Engineer: Which surface does this nanobody cover on its target, a DUF721 domain-containing protein from Saezia sanguinis?

Analyst: A helix face, the neighbouring strands and nearby loops. All structures and binding changes here are computed predictions, not measurements.

Engineer: The target is MKSRHPGARTVQQVLDQSPALTQLTARLQLSKQCLQAVLPLIAPAMRKAVHAGPVEFSTDTTPASGGETAAAPHAYWVLLADNAAVAAKLRQLQPLMLQSLGKTGISLQEIRIQVVPPTT

The starting nanobody is QVQLQESGGGLVQPGGSLRLSCAASGSVSIIAIMGWYRQVPGKERELVATIADNGKTNFADSARGRFTISRGNAKNTVYLQMNNLKPEDTAVYYCWSISIENLLGSTWGQGTQVTVSS

Predicted complex (target, then binder):
């Protein structure tokens, strides 16, 4: 291969030696896939106010109304809304969004919708 | 695909200890949560303990204070140290994980029998 400088590292070699960076990159890529899967359910006019957040992991269950018990570890996806009105509409879509993710093979059990105003 | 293999089960007297091991294999370099469930015949699997990639642990009430969970340096192995074992701890213990490579799907091991009997 072209190796004028045998000590040079590729981006992939750096990622292979940094497990935390590799995991972060993979989570971001999965978050983009989640957004693409649910985007058709979101009205076009509302899409500018919706942003993909991270995929995170929990070893305990948040007790929500009708939610899981505290001993059910799982992954969740953060979906960001510019304001409370958008967040409310996204919460109404939550069952359909989870169904759509499942159809693409993504085994998410929870979407956490957060309001993050577009400041600065 | 991630594959999980348990070891370390066996017969032990009440008050005794066992250390279970679970090794993950396959093409996976990223496993976000690993842990242990157990199952008594005729009952559903129940959570025993979990450990995330950041080292955070969680335990079922029945295990808290008696069991510890840890991850190997390469993060592909998880250990369950079980102390002060009781007859009600008798079950098949299953290693379990969630990975991004399986699109967050659960992966289960084959199970290892733990029997606590005088």
């Amino acid at each position: 291969m072209k190796s004028r400088h045998p000590g040079a590292r590729t981006v992939q070699q750096v990622l292979d030696q940094s497990p935390a960076l590799t995991q972060l990159t993979a989570r971001l890529q999965l978050s983009k896939q989640c957004l693409q899967a649910v985007l058709p359910l979101i009205a076009p006019a509302m899409r500018k106010a919706v942003h993909a957040g991270p995929v995170e992991f929990s070893t305990d269950t948040t007790p929500a109304s009708g939610g899981e018990t505290a001993a059910a570890p799982h992954a969740y996806w953060v979906l960001l809304a510019d304001n409370a009105a958008v967040a409310a509409k996204l919460r109404q879509l939550q069952p359909l969004m989870l169904q759509s993710l499942g159809k693409t093979g993504i085994s998410l059990q929870e979407i956490r919708i957060q309001v993050v105003p577009p400041t600065t | 695909q991630v594959q999980l293999q348990e070891s370390g089960g066996g017969l032990v007297q009440p008050g005794g200890s066992l250390r279970l091991s679970c090794a993950a294999s396959g093409s996976v370099s990223i496993i976000a949560i690993m842990g242990w469930y157990r199952q008594v015949p005729g009952k559903e699997r129940e959570l025993v303990a979990t450990i995330a990639d950041n080292g955070k642990t969680n335990f079922a009430d029945s295990a808290r204070g008696r069991f510890t969970i840890s991850r190997g340096n390469a993060k592909n192995t998880v250990y369950l140290q079980m102390n002060n074992l009781k007859p009600e701890d008798t079950a098949v213990y299953y290693c379990w994980s969630i990975s991004i490579e399986n699109l967050l799907g659960s992966t289960w091991g084959q199970g290892t029998q733990v029997t606590v009997s005088s």

Numbering runs sequentially along each chain, without an antibody scheme. Substituted residues are the binder's, the residues they touch are the target's, and the parent is the best design so far.

Asp53 in CDR2 hydrogen-bonds to Gln23 and forms a salt bridge with Arg27. In CDR3, Ile98 touches His74, and Leu104 sits against Leu30, Val55, Phe57, Ala75 and Leu108. Does combining D53Q, I98K and L104Y gain affinity?

Analyst: No, predicted affinity falls sharply, with no reliable pose. Losing the charge pair or crowding a nonpolar pocket could each explain it.

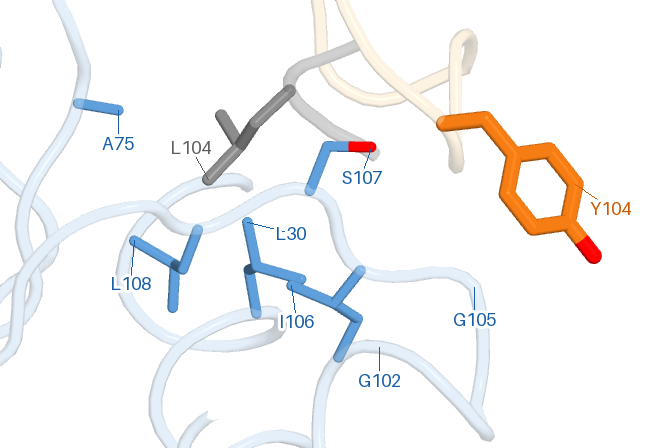
L104Y overlaid on the parent's pose near target Leu30, Ala75 and Leu108, with the old side chain gray, the new orange and the target blue. Here and below, any dashes link polar atoms that lie close in one sampled model; some don't hold up in repeat predictions, and the text doesn't count them.

Engineer: Ile30 in CDR1 touches Thr22 and Gln23. In CDR2, Ala52 grazes Thr59, and Asn58 hydrogen-bonds to its backbone. True or false: I30Y, A52Q and N58S weaken binding.

Analyst: False; predicted binding is roughly equal, and the parent stays. Tyr30 meets Gln23 and Ala26, while Gln52 and Ser58 make only glancing contacts. Asn58's hydrogen bond appears dispensable here.

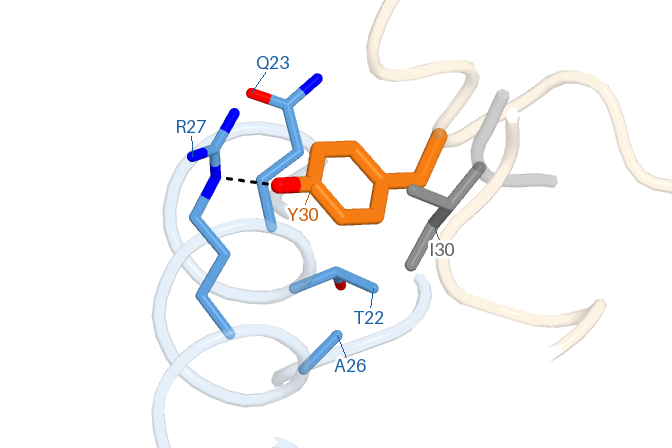
I30Y beside target Thr22, Gln23 and Ala26.

Engineer: Ile30, Asp53 and, faintly, Ile31 all meet Gln23. Do I30M, I31P and D53S improve complementarity?

Analyst: No, modelled binding worsens greatly, leaving no dependable pose. Serine gives up the salt bridge, and proline may distort CDR1.

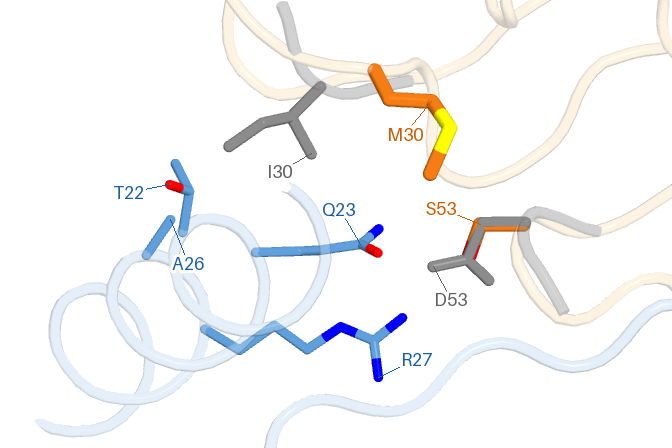
I30M and D53S overlaid on the parent's pose near target Gln23 and Arg27.

Engineer: Ala32 rests on Phe57, and Ile100 on Ala26 and Arg27. Are A32W and I100V likely to be harmful?

Analyst: Yes, they are predicted to be very harmful, and the pose is uncertain. Tryptophan may not fit where alanine does, and valine offers the helix less surface.

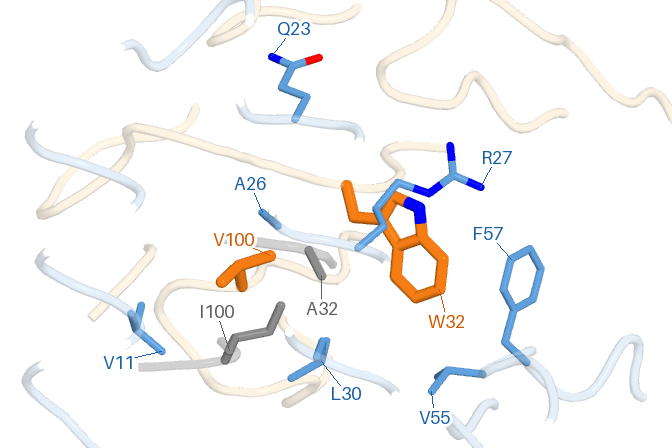
A32W and I100V near target Ala26, Arg27 and Phe57.

Engineer: Lys56 brushes Thr59, where Asn58 makes its hydrogen bond. Is binding preserved, improved or reduced following K56H and N58D?

Analyst: Reduced, in the prediction, with no trustworthy pose. Both make CDR2 more negative, which may be unwelcome near target Asp60.

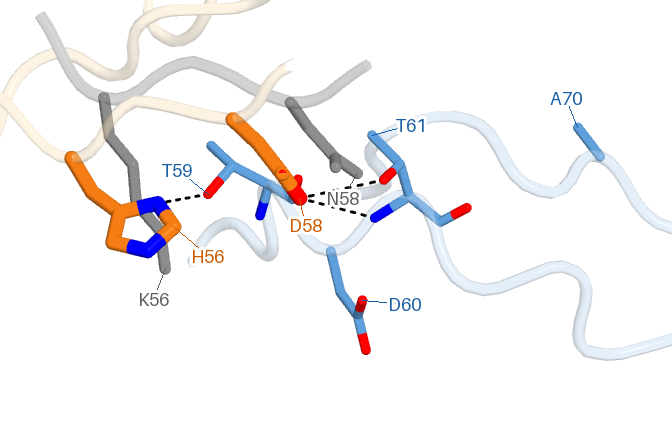
K56H and N58D near target Thr59 and Asp60.

Engineer: Ile30 lies against Thr22 and Gln23, and Ala52 hardly reaches Thr59. What do I30L and A52K do to complex formation?

Analyst: It is predicted to be favoured, and this becomes the parent. Lys52 lies along Phe57 and Thr59 and hydrogen-bonds to Phe57's backbone. Binder Leu30 touches only lightly, but the backbones of Ser29 and Ile31 now bond to Gln23. Either loop could supply the gain.

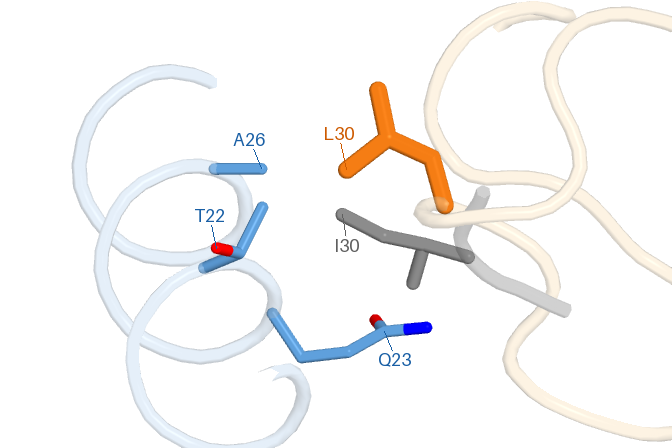
I30L beside target Thr22, Gln23 and Ala26.

Engineer: Ile33 contacts Phe57 and Thr59. Leu103 contacts Gly105 and Ile106, and pairs backbones with Ser107. Do I33Y and L103Q raise affinity?

Analyst: No, computed affinity drops steeply, without a credible pose. Tyrosine may be too bulky, or glutamine may cover the target loop poorly.

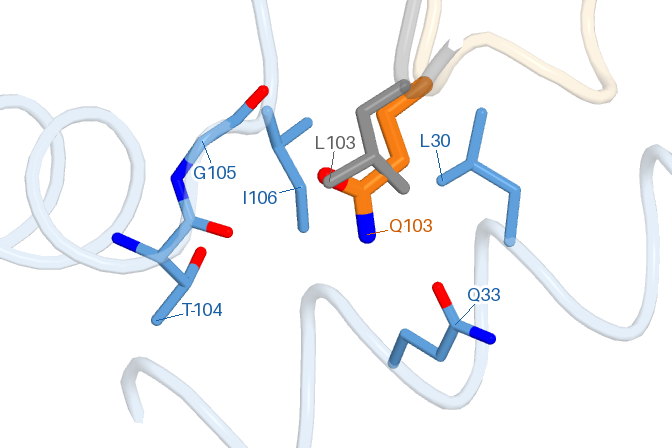
L103Q near target Gln33, Gly105 and Ile106.

Engineer: Ser29's backbone bonds to Gln23, and binder Leu30 skims the helix. True or false: the S29A, L30V design binds less tightly.

Analyst: True, as modelled. Ala29 keeps the bond and adds Pro19, and Val30 still skims the helix. Farther off, Ile100 gains Phe57 while Leu103 loses Ile106. These contacts don't clearly explain the decline.

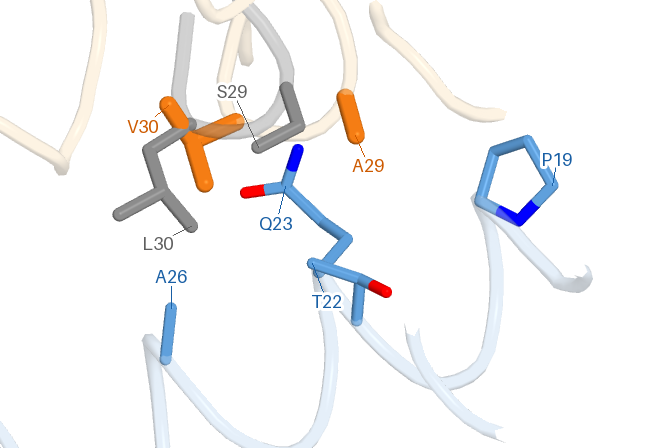
S29A and L30V near target Pro19, Thr22 and Gln23.

Engineer: Leu104 occupies the nonpolar pocket, and binder Gly105 grazes Ser107. Do L104F and G105N improve the fit?

Analyst: No, predicted binding is far worse, and the pose is unresolved. The pocket may not accommodate a ring, though asparagine could contribute.

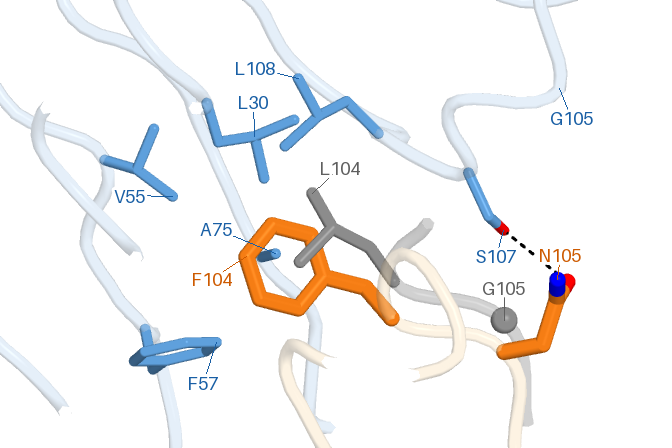
L104F and G105N near target Val55, Phe57, Ser107 and Leu108.

Engineer: Ala32 touches Phe57, and Leu103 touches Gly105, Ile106 and Ser107. Would A32P and L103I hurt?

Analyst: Yes, they are expected to hurt. Both keep their contacts, but Ile33 loses Phe57 and Asp53 loses Gln23, perhaps because proline reshapes CDR1.

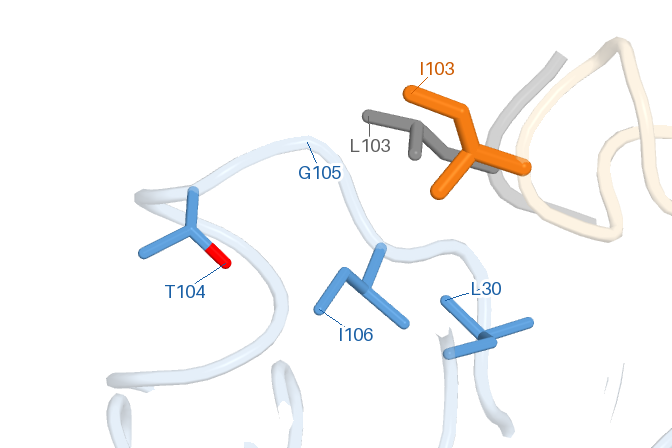
L103I beside target Gly105 and Ile106.

Engineer: Ser29 and Asp53 both meet Gln23, and Asp53 pairs with Arg27. Do S29R and D53R preserve, improve or reduce binding?

Analyst: They greatly reduce predicted binding, and no convincing pose emerges. Arg53 would replace attraction to Arg27 with repulsion.

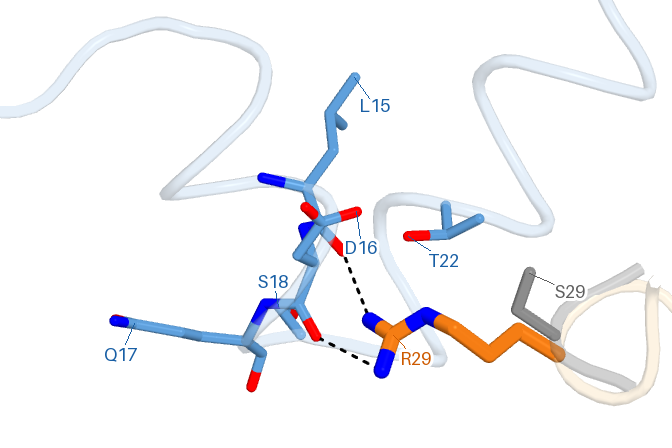
S29R near target Asp16, Gln17 and Thr22.

Engineer: Ile31 bonds to Gln23 through its backbone, and Ile33 contacts Phe57 and Thr59. Predict the effect of I31N and I33M.

Analyst: Complex formation is predicted to be favoured, making this the parent. Asn31 hydrogen-bonds to Arg27 and Gln23's backbone, while Met33 spans Phe57, Pro73 and His74. Ile100 adds Val55 and Phe57, though Ala32 loses Phe57. An amide plausibly suits the polar helix residues, and flexible methionine the rings.

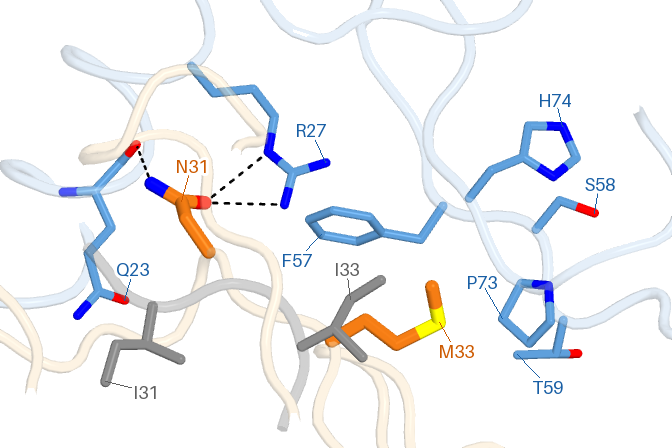
I31N and I33M among target Gln23, Arg27, Phe57, Pro73 and His74.

Engineer: Asp53 touches Arg27 and Phe57, Leu103 touches Gly105 and Ser107, and Leu104 fills the pocket. Are D53S, L103R and L104I a gain in affinity?

Analyst: No, they bring a large predicted loss and no reliable pose. The salt bridge goes, and even leucine's isomer may fit the pocket badly, but the effects can't be separated.

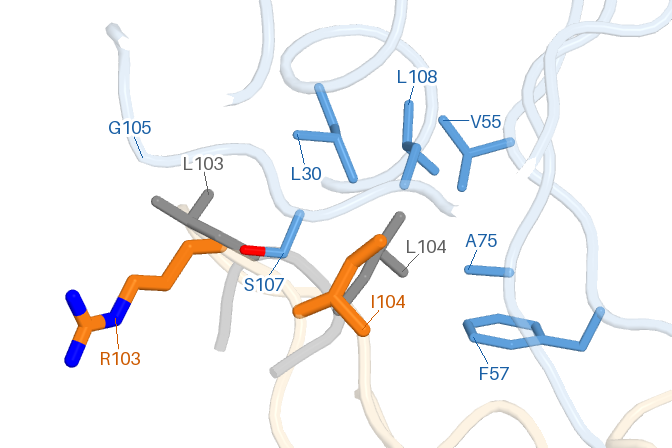
L103R and L104I near target Leu30, Ala75 and Leu108.

Engineer: Ser29 brushes Gln23, and Leu104 contacts Leu30, Val55, Ala75, Ser107 and Leu108. True or false: S29H and L104P loosen binding.

Analyst: True, and by a wide predicted margin. His29 only grazes the helix, Pro104 retains just Ser107, and the pose shifts, breaking Asn31's hydrogen bonds. Emptying the pocket probably unseats the binder.

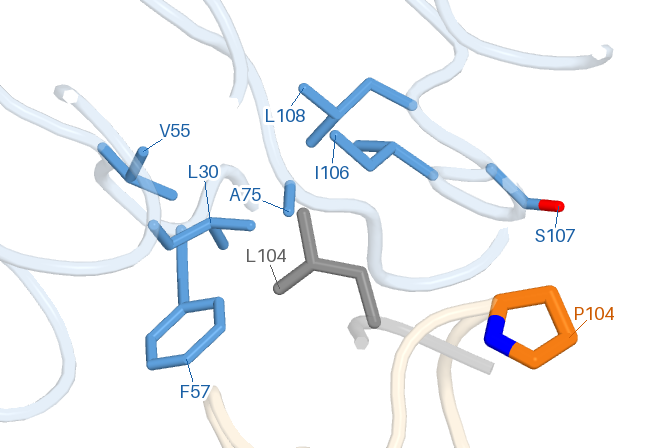
L104P near target Leu30, Ser107 and Leu108.

Engineer: Binder Leu30 contacts Gln23, Leu103 contacts Gly105 and Ser107, and binder Gly105 grazes Ser107. Do L30T, L103H and G105I improve complementarity?

Analyst: Yes, modelled binding improves, and the new parent carries all three. His103 keeps the backbone pairing, lies against target Leu30 and Ile106, and hydrogen-bonds to Gln33. Thr30 keeps a backbone bond to Gln23, and Ile105 touches only lightly. A ring offering both packing and a polar nitrogen may explain the gain, though its share isn't isolated.

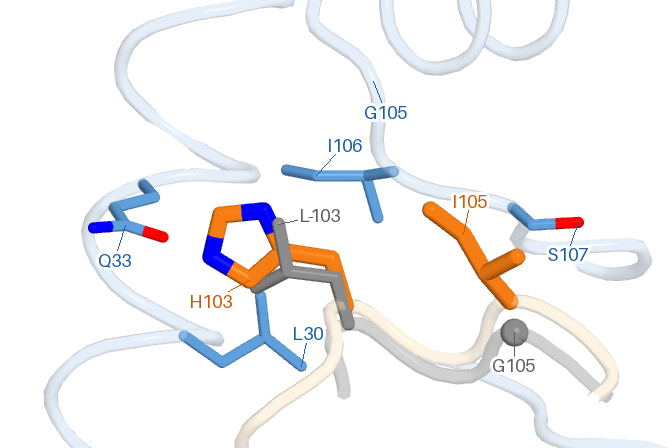
L103H and G105I near target Leu30, Gln33, Ile106 and Ser107.

Engineer: Lys52 bonds to Phe57's backbone and runs along Ser58 and Thr59. Ile100 contacts Ala26, Arg27, Leu30, Val55 and Phe57. Are K52N and I100T likely to do harm?

Analyst: Yes, the prediction is worse. Asn52 keeps only Thr59, and Thr100 only Leu30. These shorter side chains probably lack the reach.

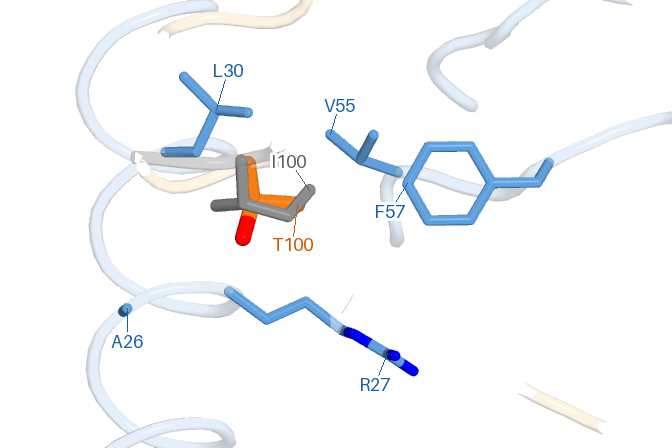
I100T near target Ala26, Leu30, Val55 and Phe57.

Engineer: Thr30 bonds to Gln23, Asp53 touches Arg27 and Phe57, and Ile98 touches Phe57 and His74. How does binding fare with T30S, D53Y and I98N?

Analyst: Predicted binding is much reduced. Ser30 keeps its bond, Tyr53 trades the salt bridge for a hydrogen bond to Glu56, and Asn98 loses His74. Binder Trp96 also leaves Pro73. The new bond apparently cannot offset the lost charge pair and packing.

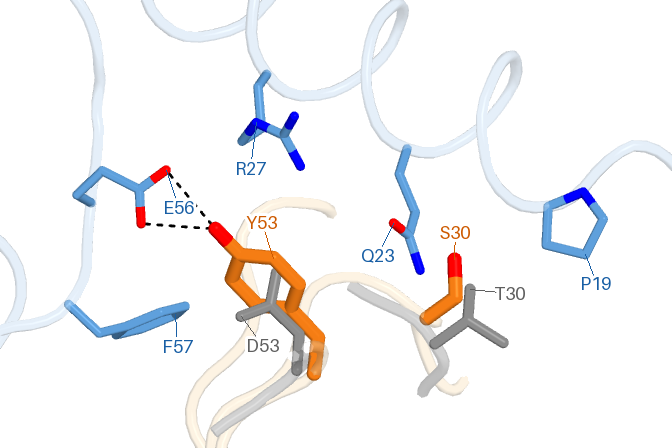
T30S and D53Y near target Gln23, Arg27, Glu56 and Phe57.

Engineer: Asp53 pairs with Arg27, and Leu104 contacts Leu30, Ala75 and Leu108. What do you predict for D53G and L104R?

Analyst: Complex formation is predicted to be strongly disfavoured, with no dependable pose. Glycine removes the salt bridge, and arginine would put a charge in a nonpolar pocket.

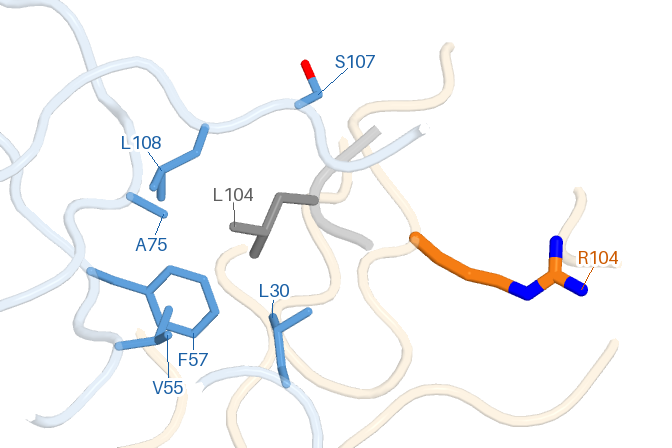
L104R overlaid on the parent's pose near target Leu30, Ala75 and Leu108.

Engineer: Which design is best overall?

Analyst: The one carrying I30T, I31N, I33M, A52K, L103H and G105I. It is predicted to bind far better than the start, with a confidently modelled interface.

Its sequence is QVQLQESGGGLVQPGGSLRLSCAASGSVSTNAMMGWYRQVPGKERELVATIKDNGKTNFADSARGRFTISRGNAKNTVYLQMNNLKPEDTAVYYCWSISIENHLISTWGQGTQVTVSS

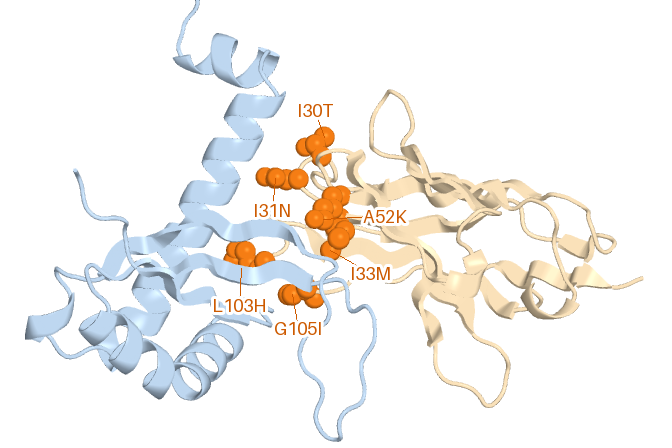
The final complex, with the target pale blue, the binder pale orange and side chains differing from the start as orange spheres.

Engineer: What does this target want from a binder?

Analyst: The predictions favour nonpolar packing with polar contacts around it. Binder Leu104 sits against target Leu30, Ala75 and Leu108, Ile100 bridges helix and strand, and Met33 and Ile98 cover target Phe57 and His74. Around them, binder Asp53 and Asn31 engage target Arg27, long Lys52 reaches the backbone of target Phe57, and His103 bonds to target Gln33 and Ser107. Binder position 30 accepts varied side chains.

They argue against replacing the binder's Asp53 or Leu104, shortening its Ile100, or putting proline in CDR1. Substitutions always come in groups here, so each of these preferences is an inference.